Biochemist: The target is the transcriptional repressor SdpR from Bacillota: MDKNKLFIVLAEPNRRKILDLLRTQERSVGELVEILHLSQPGISKHLRILREANLVNVKKEGQSHIYQLDAEPLREIHNWFEPYQHFWSDKLDSLEKHLETEDRLINTKKRMNK

The starting nanobody, numbered sequentially along its chain, is: QVQLVESGGGMVQPGGSLRLSCAASGFTDGLYLDHWVRRAPGKGPEWVSTILEVFNITSYADSVEGRFTISRDNAKNTLYLQMNSLKPEDTALYYCAKLVFYESGSILDYWGQGTQVTVSS

Predicted complex (target, then binder):
Amino acid sequence: MDKNKLFIVLAEPNRRKILDLLRTQERSVGELVEILHLSQPGISKHLRILREANLVNVKKEGQSHIYQLDAEPLREIHNWFEPYQHFWSDKLDSLEKHLETEDRLINTKKRMNK
Amino acid sequence: QVQLVESGGGMVQPGGSLRLSCAASGFTDGLYLDHWVRRAPGKGPEWVSTILEVFNITSYADSVEGRFTISRDNAKNTLYLQMNSLKPEDTALYYCAKLVFYESGSILDYWGQGTQVTVSS
């Protein structure tokens, strides 16, 4: 899974709330609708997105679809941050470009004051 | 709209402590990675610390681990860096930054203006 795509899936707060609820126990769509007070089509859309990101699994028990958390992608994010700090090199490049722009503005002001 | 404002810098003696703050405003929904970056005189920028707040995952550069602590107060929308056992080599301009992942697919970074930390006797 692309780490950026996983972060984008987690950017929506209701998807984070669903994952929090599934961390404590498995739940049906109906239970999530009741707890979160969101529409069933909305919950089902979030669950589809979460399932496609491998963050939840679904099983059929009788006539109910029961969702459960799959924490493996979250564990991979944690492991990626803890031992590796390479993520920041591109962000440090962005900072250098920002600082170069500030230096140019300062130099332009000095020239105009002459 | 969005703004990051650092504060808490100053002059301290070696072995001293400072707490930096970064107040955020104008940010909407999104997944945030908050971090501190520093730039010492005559050097390039150096990553210091990161927090992924929603999972309480923190990470530190080897040069500061054990001495610095990143934290966040969500009610105040404020990021902190507690700096203990400060050394002259910690002298730098410290920036906070926020990497935001939006549901739209946009990934944007925002930077503050920096706050100066000077460690000398």
């Amino acid at each position: 899974m692309d780490k950026n795509k996983l972060f984008i899936v987690l950017a929506e707060p209701n998807r984070r709330k669903i994952l929090d609820l599934l961390r404590t126990q498995e739940r049906s769509v109906g239970e999530l609708v009741e707890i979160l007070h969101l529409s069933q089509p909305g919950i089902s859309k979030h669950l589809r997105i979460l399932r496609e990101a491998n963050l939840v699994n679904v099983k059929k028990e009788g006539q109910s679809h029961i969702y459960q958390l799959d924490a493996e992608p979250l564990r991979e994010i944690h492991n990626w941050f803890e031992p590796y700090q390479h993520f920041w090199s591109d962000k440090l490049d962005s900072l250098e470009k920002h600082l170069e722009t500030e230096d140019r503005l300062i130099n332009t002001k000095k020239r105009m004051n002459k | 709209q969005v703004q990051l404002v650092e504060s808490g810098g100053g002059m301290v003696q070696p072995g001293g402590s400072l707490r930096l703050s970064c107040a955020a405003s104008g940010f909407t929904d999104g997944l945030y990675l908050d971090h501190w970056v520093r730039r010492a005189p005559g050097k390039g920028p150096e990553w210091v610390s990161t927090i992924l707040e929603v999972f309480n995952i923190t990470s530190y550069a080897d040069s500061v681990e054990g001495r610095f602590t990143i934290s966040r107060d969500n009610a105040k929308n404020t990021l902190y860096l507690q700096m203990n056992s400060l050394k002259p080599e910690d002298t730098a301009l410290y920036y906070c930054a926020k990497l935001v992942f939006y549901e739209s697919g946009s990934i944007l970074d925002y930077w503050g203006q920096g706050t100066q930390v000077t460690v000398s006797s």

Structural biologist: Every structure here is predicted, and every effect rests on a computed score for the interface rather than a measurement.

Biochemist: What does tryptophan in place of Gly30, in the binder's CDR1, do?

Structural biologist: It is predicted to be damaging. Gly30 only grazes the target's Ala11 and Arg16, and with tryptophan the binder can't be placed reliably. A bulky ring may fit poorly here, or the loop may need glycine's backbone freedom. The starting sequence remains the working design.

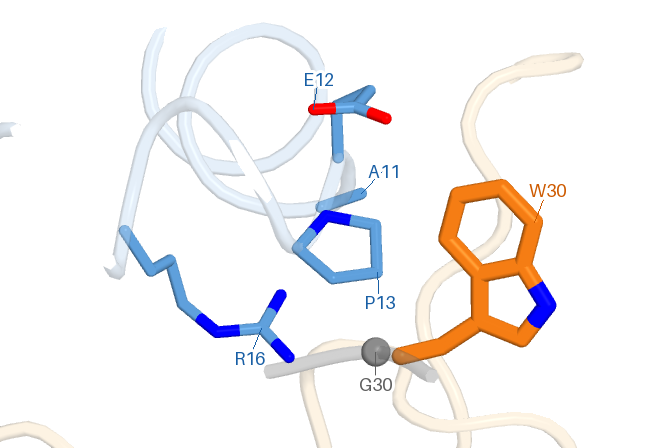
Tryptophan (orange) in place of the binder's Gly30 (gray), with target residues Ala11, Glu12, Pro13 and Arg16 in blue. These views use one predicted model apiece and draw its polar contacts as dashes; a bond that most other predictions lack is treated as absent in the text.

Biochemist: And next door, proline in place of Leu31?

Structural biologist: That mutant is inferior by the score. Leu31 rests against a hydrophobic patch formed by the target's Phe7, Leu10 and Ala11. The mutant's orientation is uncertain, but proline presumably covers less of that patch while stiffening the loop.

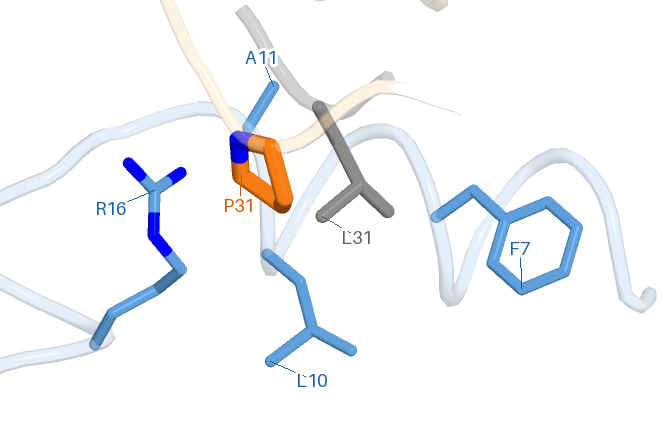
Proline in place of Leu31, overlaid on the earlier pose, with target Phe7, Leu10 and Ala11.

Biochemist: What about tryptophan in place of Leu33, also in CDR1?

Structural biologist: The prediction is that it's damaging. Leucine lies against the target's Phe81, whereas the mutant has no dependable arrangement. Both side chains are hydrophobic, so size or shape is the likelier problem.

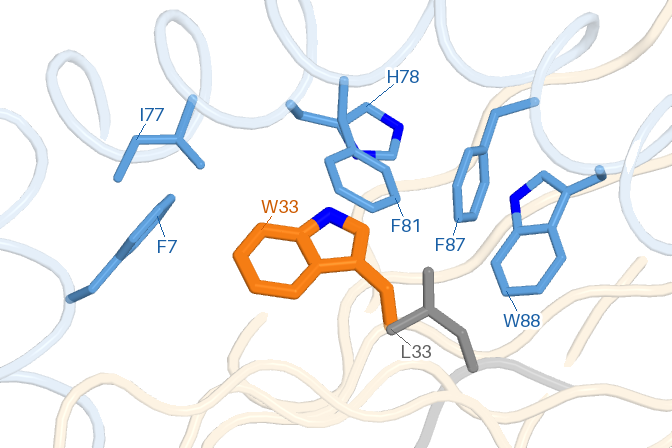
Tryptophan in place of Leu33, with target Phe7, Phe81, Phe87 and Trp88.

Biochemist: In CDR2, how does lysine in place of Thr58 fare?

Structural biologist: It is predicted to be tolerated, scoring about the same, and isn't carried forward. Thr58 just brushes the target's Glu82, and lysine finds no lasting partner despite that nearby opposite charge. The binder's Val37 also loses contact with target Leu92, at no evident cost.

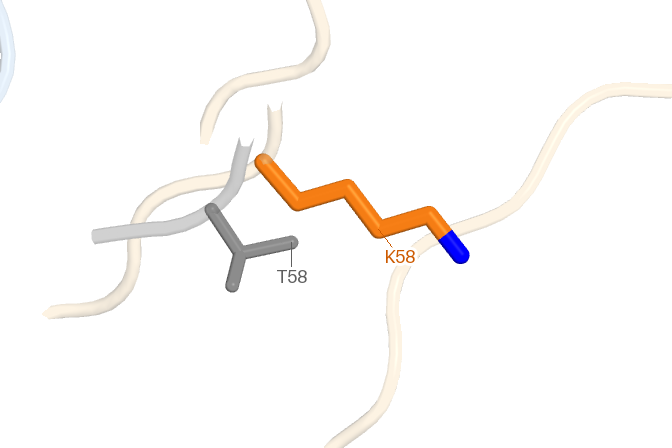
Lysine in place of the binder's Thr58.

Biochemist: Over in CDR3, what comes of tryptophan in place of Tyr102?

Structural biologist: An inferior score. Tyr102 makes only glancing contact with the target's Ile8 and Ala11, and the mutant complex is too uncertain to interpret. Such light contacts don't explain the loss.

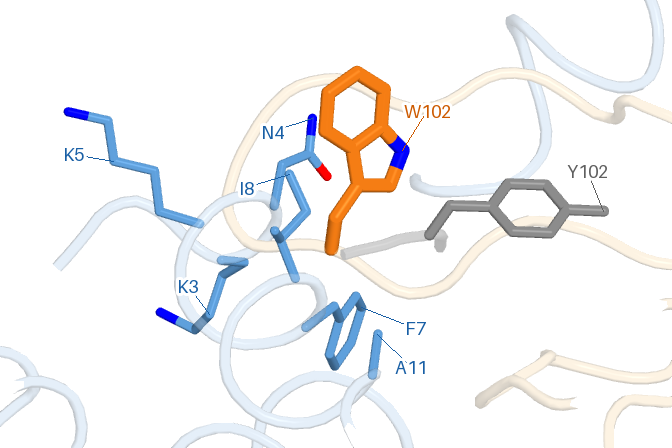
Tryptophan in place of Tyr102, overlaid on the earlier pose, with target Asn4, Phe7, Ile8 and Ala11.

Biochemist: And tyrosine in place of Gly105, in the same loop?

Structural biologist: That is predicted to be damaging too. Gly105 skims the target's Ile8, and tyrosine leaves the binder without a convincing placement. Glycine may permit a turn that other residues make less easily.

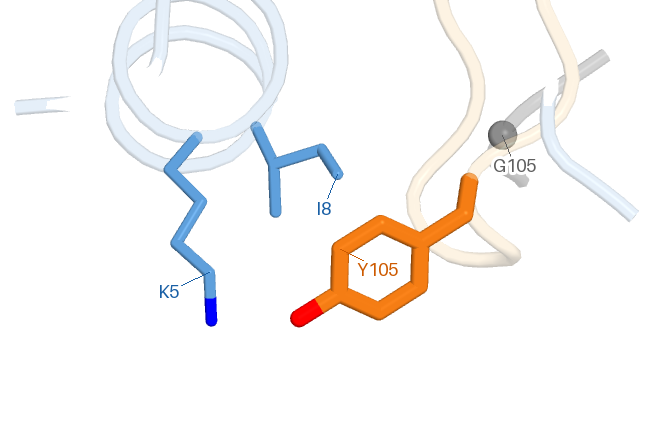
Tyrosine in place of Gly105, with target Lys5 and Ile8.

Biochemist: How about methionine in place of Phe101, also in CDR3?

Structural biologist: By the score, it's inferior. Phe101 sits against Asn4 and Phe7 on a helix near the target's N-terminus. The mutant's contacts can't be read with confidence, but a flexible chain is probably a poor substitute for a flat, rigid ring.

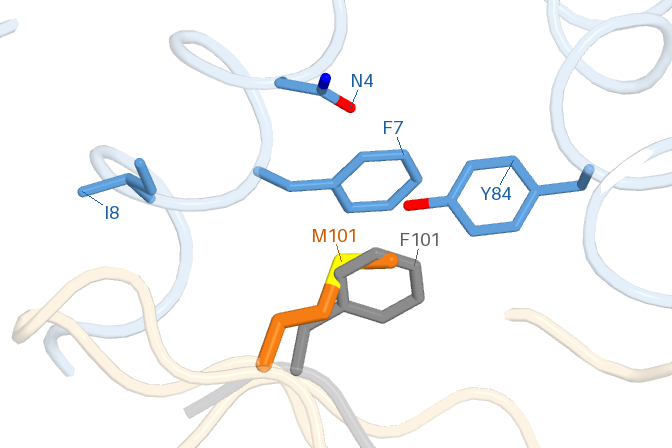
Methionine in place of Phe101, with target Asn4, Phe7 and Ile8.

Biochemist: And tyrosine in place of Phe101?

Structural biologist: This mutation is predicted to be advantageous, and it enters the working design. Tyrosine keeps the ring against target Asn4 and Phe7 and adds a hydrogen bond to Asn4. Elsewhere, the binder's Asp109 gains a salt bridge to target Lys91. Together with the methionine result, this suggests that the site favors an aromatic ring and can use a polar tip.

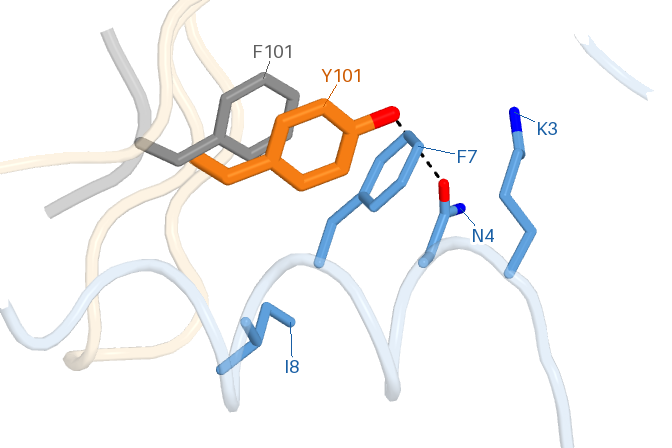
Tyrosine in place of Phe101, with target Lys3, Asn4, Phe7 and Ile8.

Biochemist: Back in CDR2, what does leucine in place of Ile57 do?

Structural biologist: It is superior by the score and joins Tyr101 in the working design. Both isomers touch the target's His78 and Phe81, so moving the branch away from the backbone may simply improve the fit. Distant contacts shift too: binder Ile107 reaches target Ile8, binder Trp111 reaches target His98, and binder Val37 trades target Leu92 for Leu95.

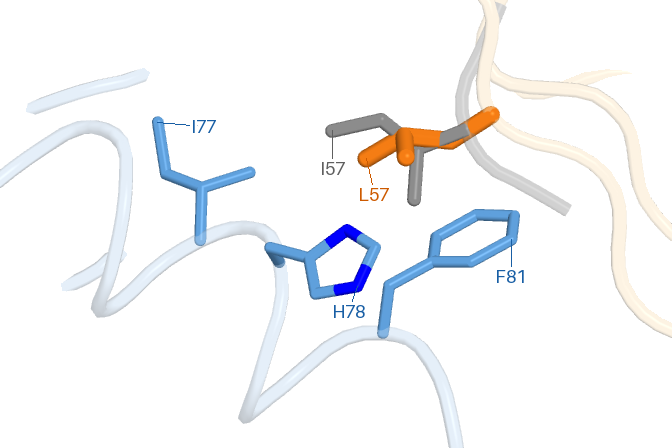
Leucine in place of Ile57, with target Ile77, His78 and Phe81.

Biochemist: What happens with tryptophan in place of Glu103, in CDR3?

Structural biologist: It is predicted to be severely damaging. Glu103 forms a salt bridge with the target's Arg15, although it also lies against the like-charged target Glu12. With tryptophan, no trustworthy arrangement emerges. Losing the charge pair and adding bulk probably far outweigh any relief from repulsion.

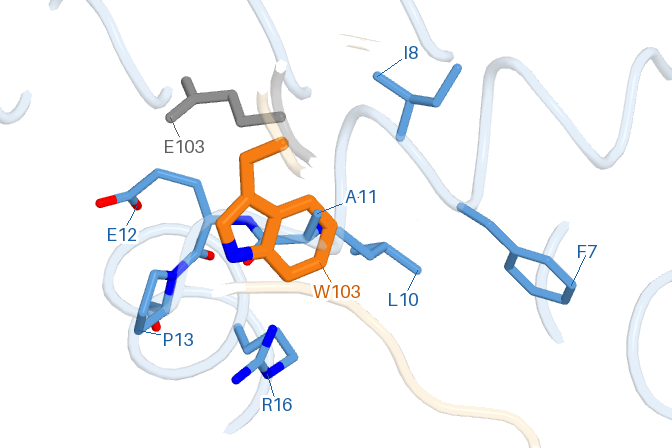
Tryptophan in place of Glu103, overlaid on the earlier pose, with target Ala11, Glu12, Pro13 and Arg16.

Biochemist: And methionine in place of Ser59, in CDR2?

Structural biologist: That scores as inferior to the working design. Methionine retains serine's contact with target Phe81 and extends to Tyr84. However, the binder's Thr50 comes away from Phe81, and its Ile107 from target Ile8. The longer chain may disturb the surrounding fit, so an added contact needn't be a net gain.

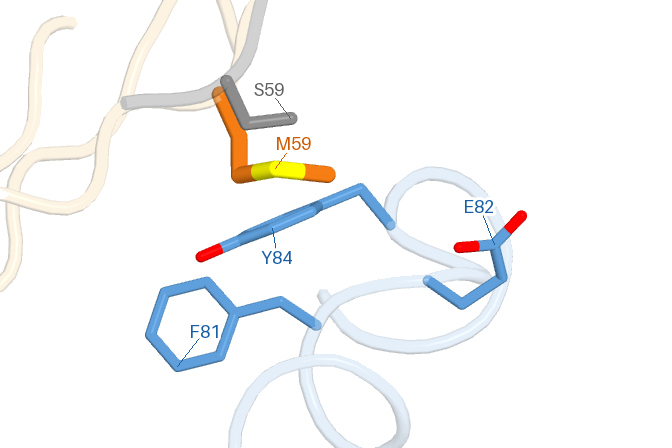
Methionine in place of Ser59, with target Phe81, Glu82 and Tyr84.

Biochemist: How does proline in place of Ile107, in CDR3, compare?

Structural biologist: It is predicted to be damaging. Isoleucine leans on the target's Asn4 and Ile8, while proline has no consistent contact with the target. The binder's Leu99 picks up target Lys91, but that apparently can't offset the lost packing or a more constrained backbone.

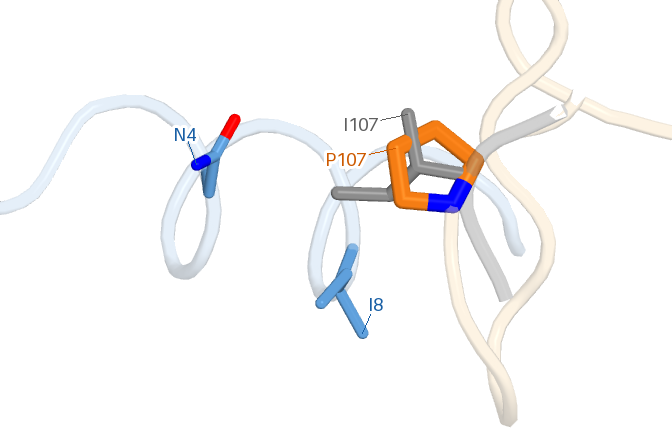
Proline in place of Ile107, with target Asn4 and Ile8.

Biochemist: What about glutamate in place of Thr50, at the start of CDR2?

Structural biologist: The mutant comes out inferior by the score. Like threonine, glutamate touches the target's Phe81 and Trp88, but a longer, charged side chain probably suits those aromatic surfaces less well. Binder Asp29 also loses target Pro13, and binder Phe55 loses target Ile77.

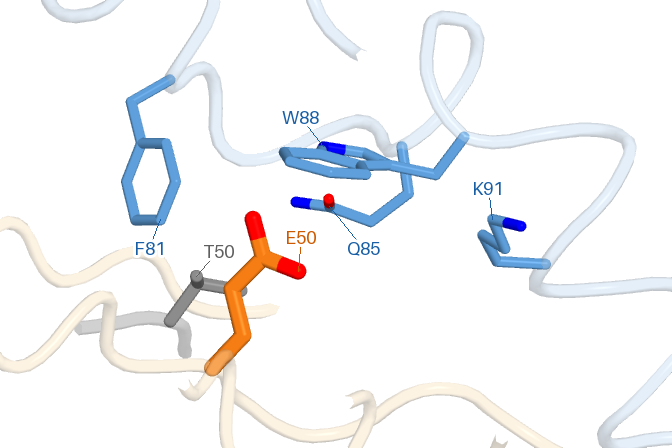
Glutamate in place of Thr50, with target Phe81, Gln85, Trp88 and Lys91.

Biochemist: Returning to CDR1, what does tyrosine in place of Gly30 give?

Structural biologist: A damaging change, by the prediction. Where glycine lightly touches target Ala11 and Arg16, tyrosine settles against Ala11, but the binder's Ile107 and Trp111 lose the target's Ile8 and His98, respectively. With tryptophan also disfavored, this position seems to need smallness or flexibility.

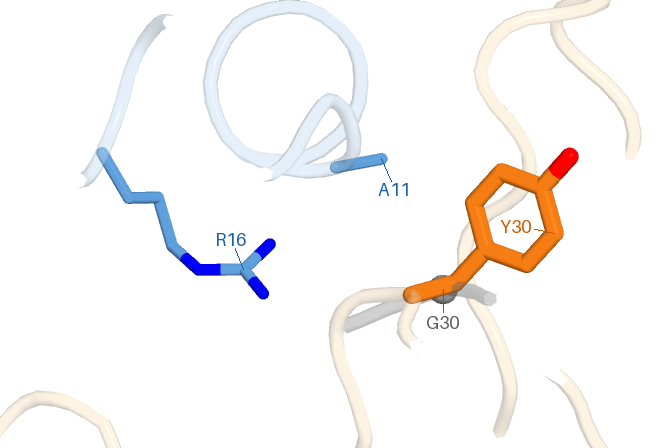
Tyrosine in place of Gly30, with target Ala11 and Arg16.

Biochemist: And leucine in place of Thr50, in CDR2?

Structural biologist: It's inferior by the score, so threonine stays. Leucine keeps target Phe81 but exchanges Trp88 for Tyr84, and binder Trp111 loses target His98. Since charged and hydrophobic replacements both fall short, threonine's compact size may be what counts.

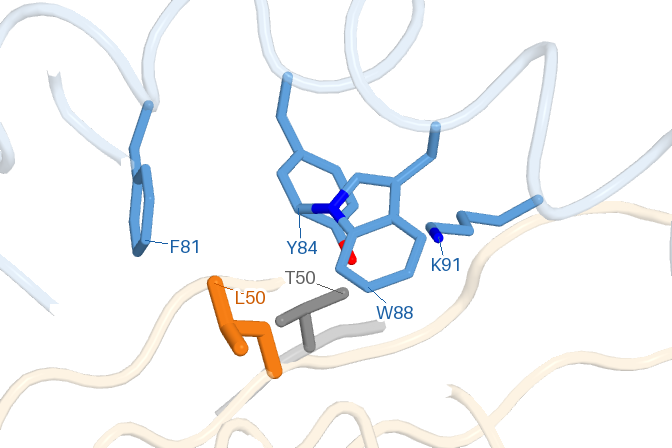
Leucine in place of Thr50, with target Phe81, Tyr84 and Trp88.

Biochemist: What does tryptophan in place of Val54, in the same loop, do?

Structural biologist: It is predicted to be advantageous and is carried into the working design. Valine touches only the target's Arg16. Tryptophan spreads across the target's Leu10, Arg16, Leu19 and Asp20, and hydrogen bonds to Asp20. The indole seems well matched to this mixed surface, offering a broad nonpolar face and an NH donor. Meanwhile, binder Phe55 takes over from Leu52 against target Phe7, and binder Ile107 lets go of target Ile8.

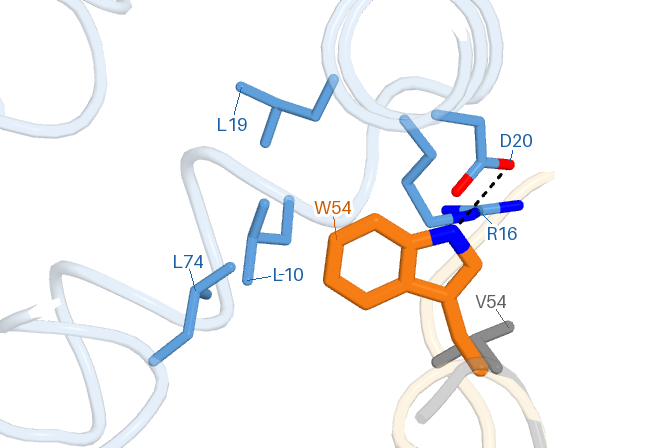
Tryptophan in place of Val54, with target Leu10, Arg16, Leu19 and Asp20.

Biochemist: Which design ranks highest overall?

Structural biologist: The one combining tryptophan in place of Val54, leucine in place of Ile57 and tyrosine in place of Phe101. It is far superior to the start by the score, though its interface is predicted with only moderate confidence.

Its sequence is: QVQLVESGGGMVQPGGSLRLSCAASGFTDGLYLDHWVRRAPGKGPEWVSTILEWFNLTSYADSVEGRFTISRDNAKNTLYLQMNSLKPEDTALYYCAKLVYYESGSILDYWGQGTQVTVSS

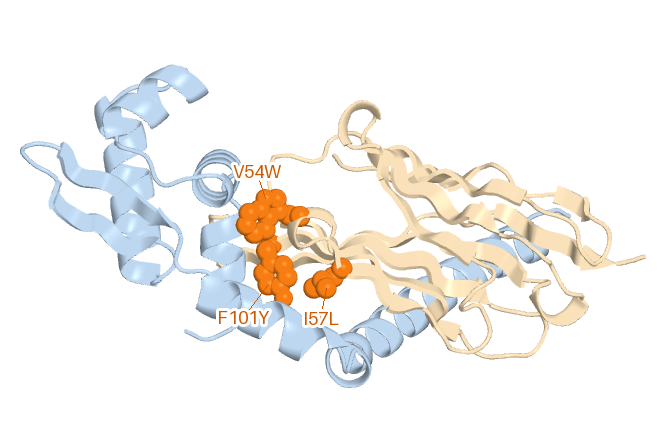
The whole final complex, with the target pale blue, the binder pale orange and the side chains that differ from the start as orange spheres.

Biochemist: So what does this target want from a binder?

Structural biologist: The predictions favor hydrophobic cover for its helices, combined with well-placed polar groups. That means binder Trp54 and Tyr101, rings that both pack and hydrogen bond, the first to target Asp20 and the second to target Lys3 and Asn4. The binder's Leu31 and Phe55 cover target Phe7 and Leu10. Its Leu57, with the compact Thr50 and Ser59, meets target Phe81, and its acidic Glu103 pairs with target Arg15.

In the modelled framework, Val37, Pro45, Trp47 and Trp111 cover the target stretch from Trp88 to Leu99, and binder Arg39 pairs with target Asp103, though no mutant tests these positions.

On the binder, the predictions favor keeping glycine at 30 and 105, and avoiding proline at 31 and 107, longer side chains at 50 and 59, methionine at 101, and tryptophan at 33, 102 and especially 103. Among these mutants, added bulk is favored only where it brings both packing and a hydrogen bond.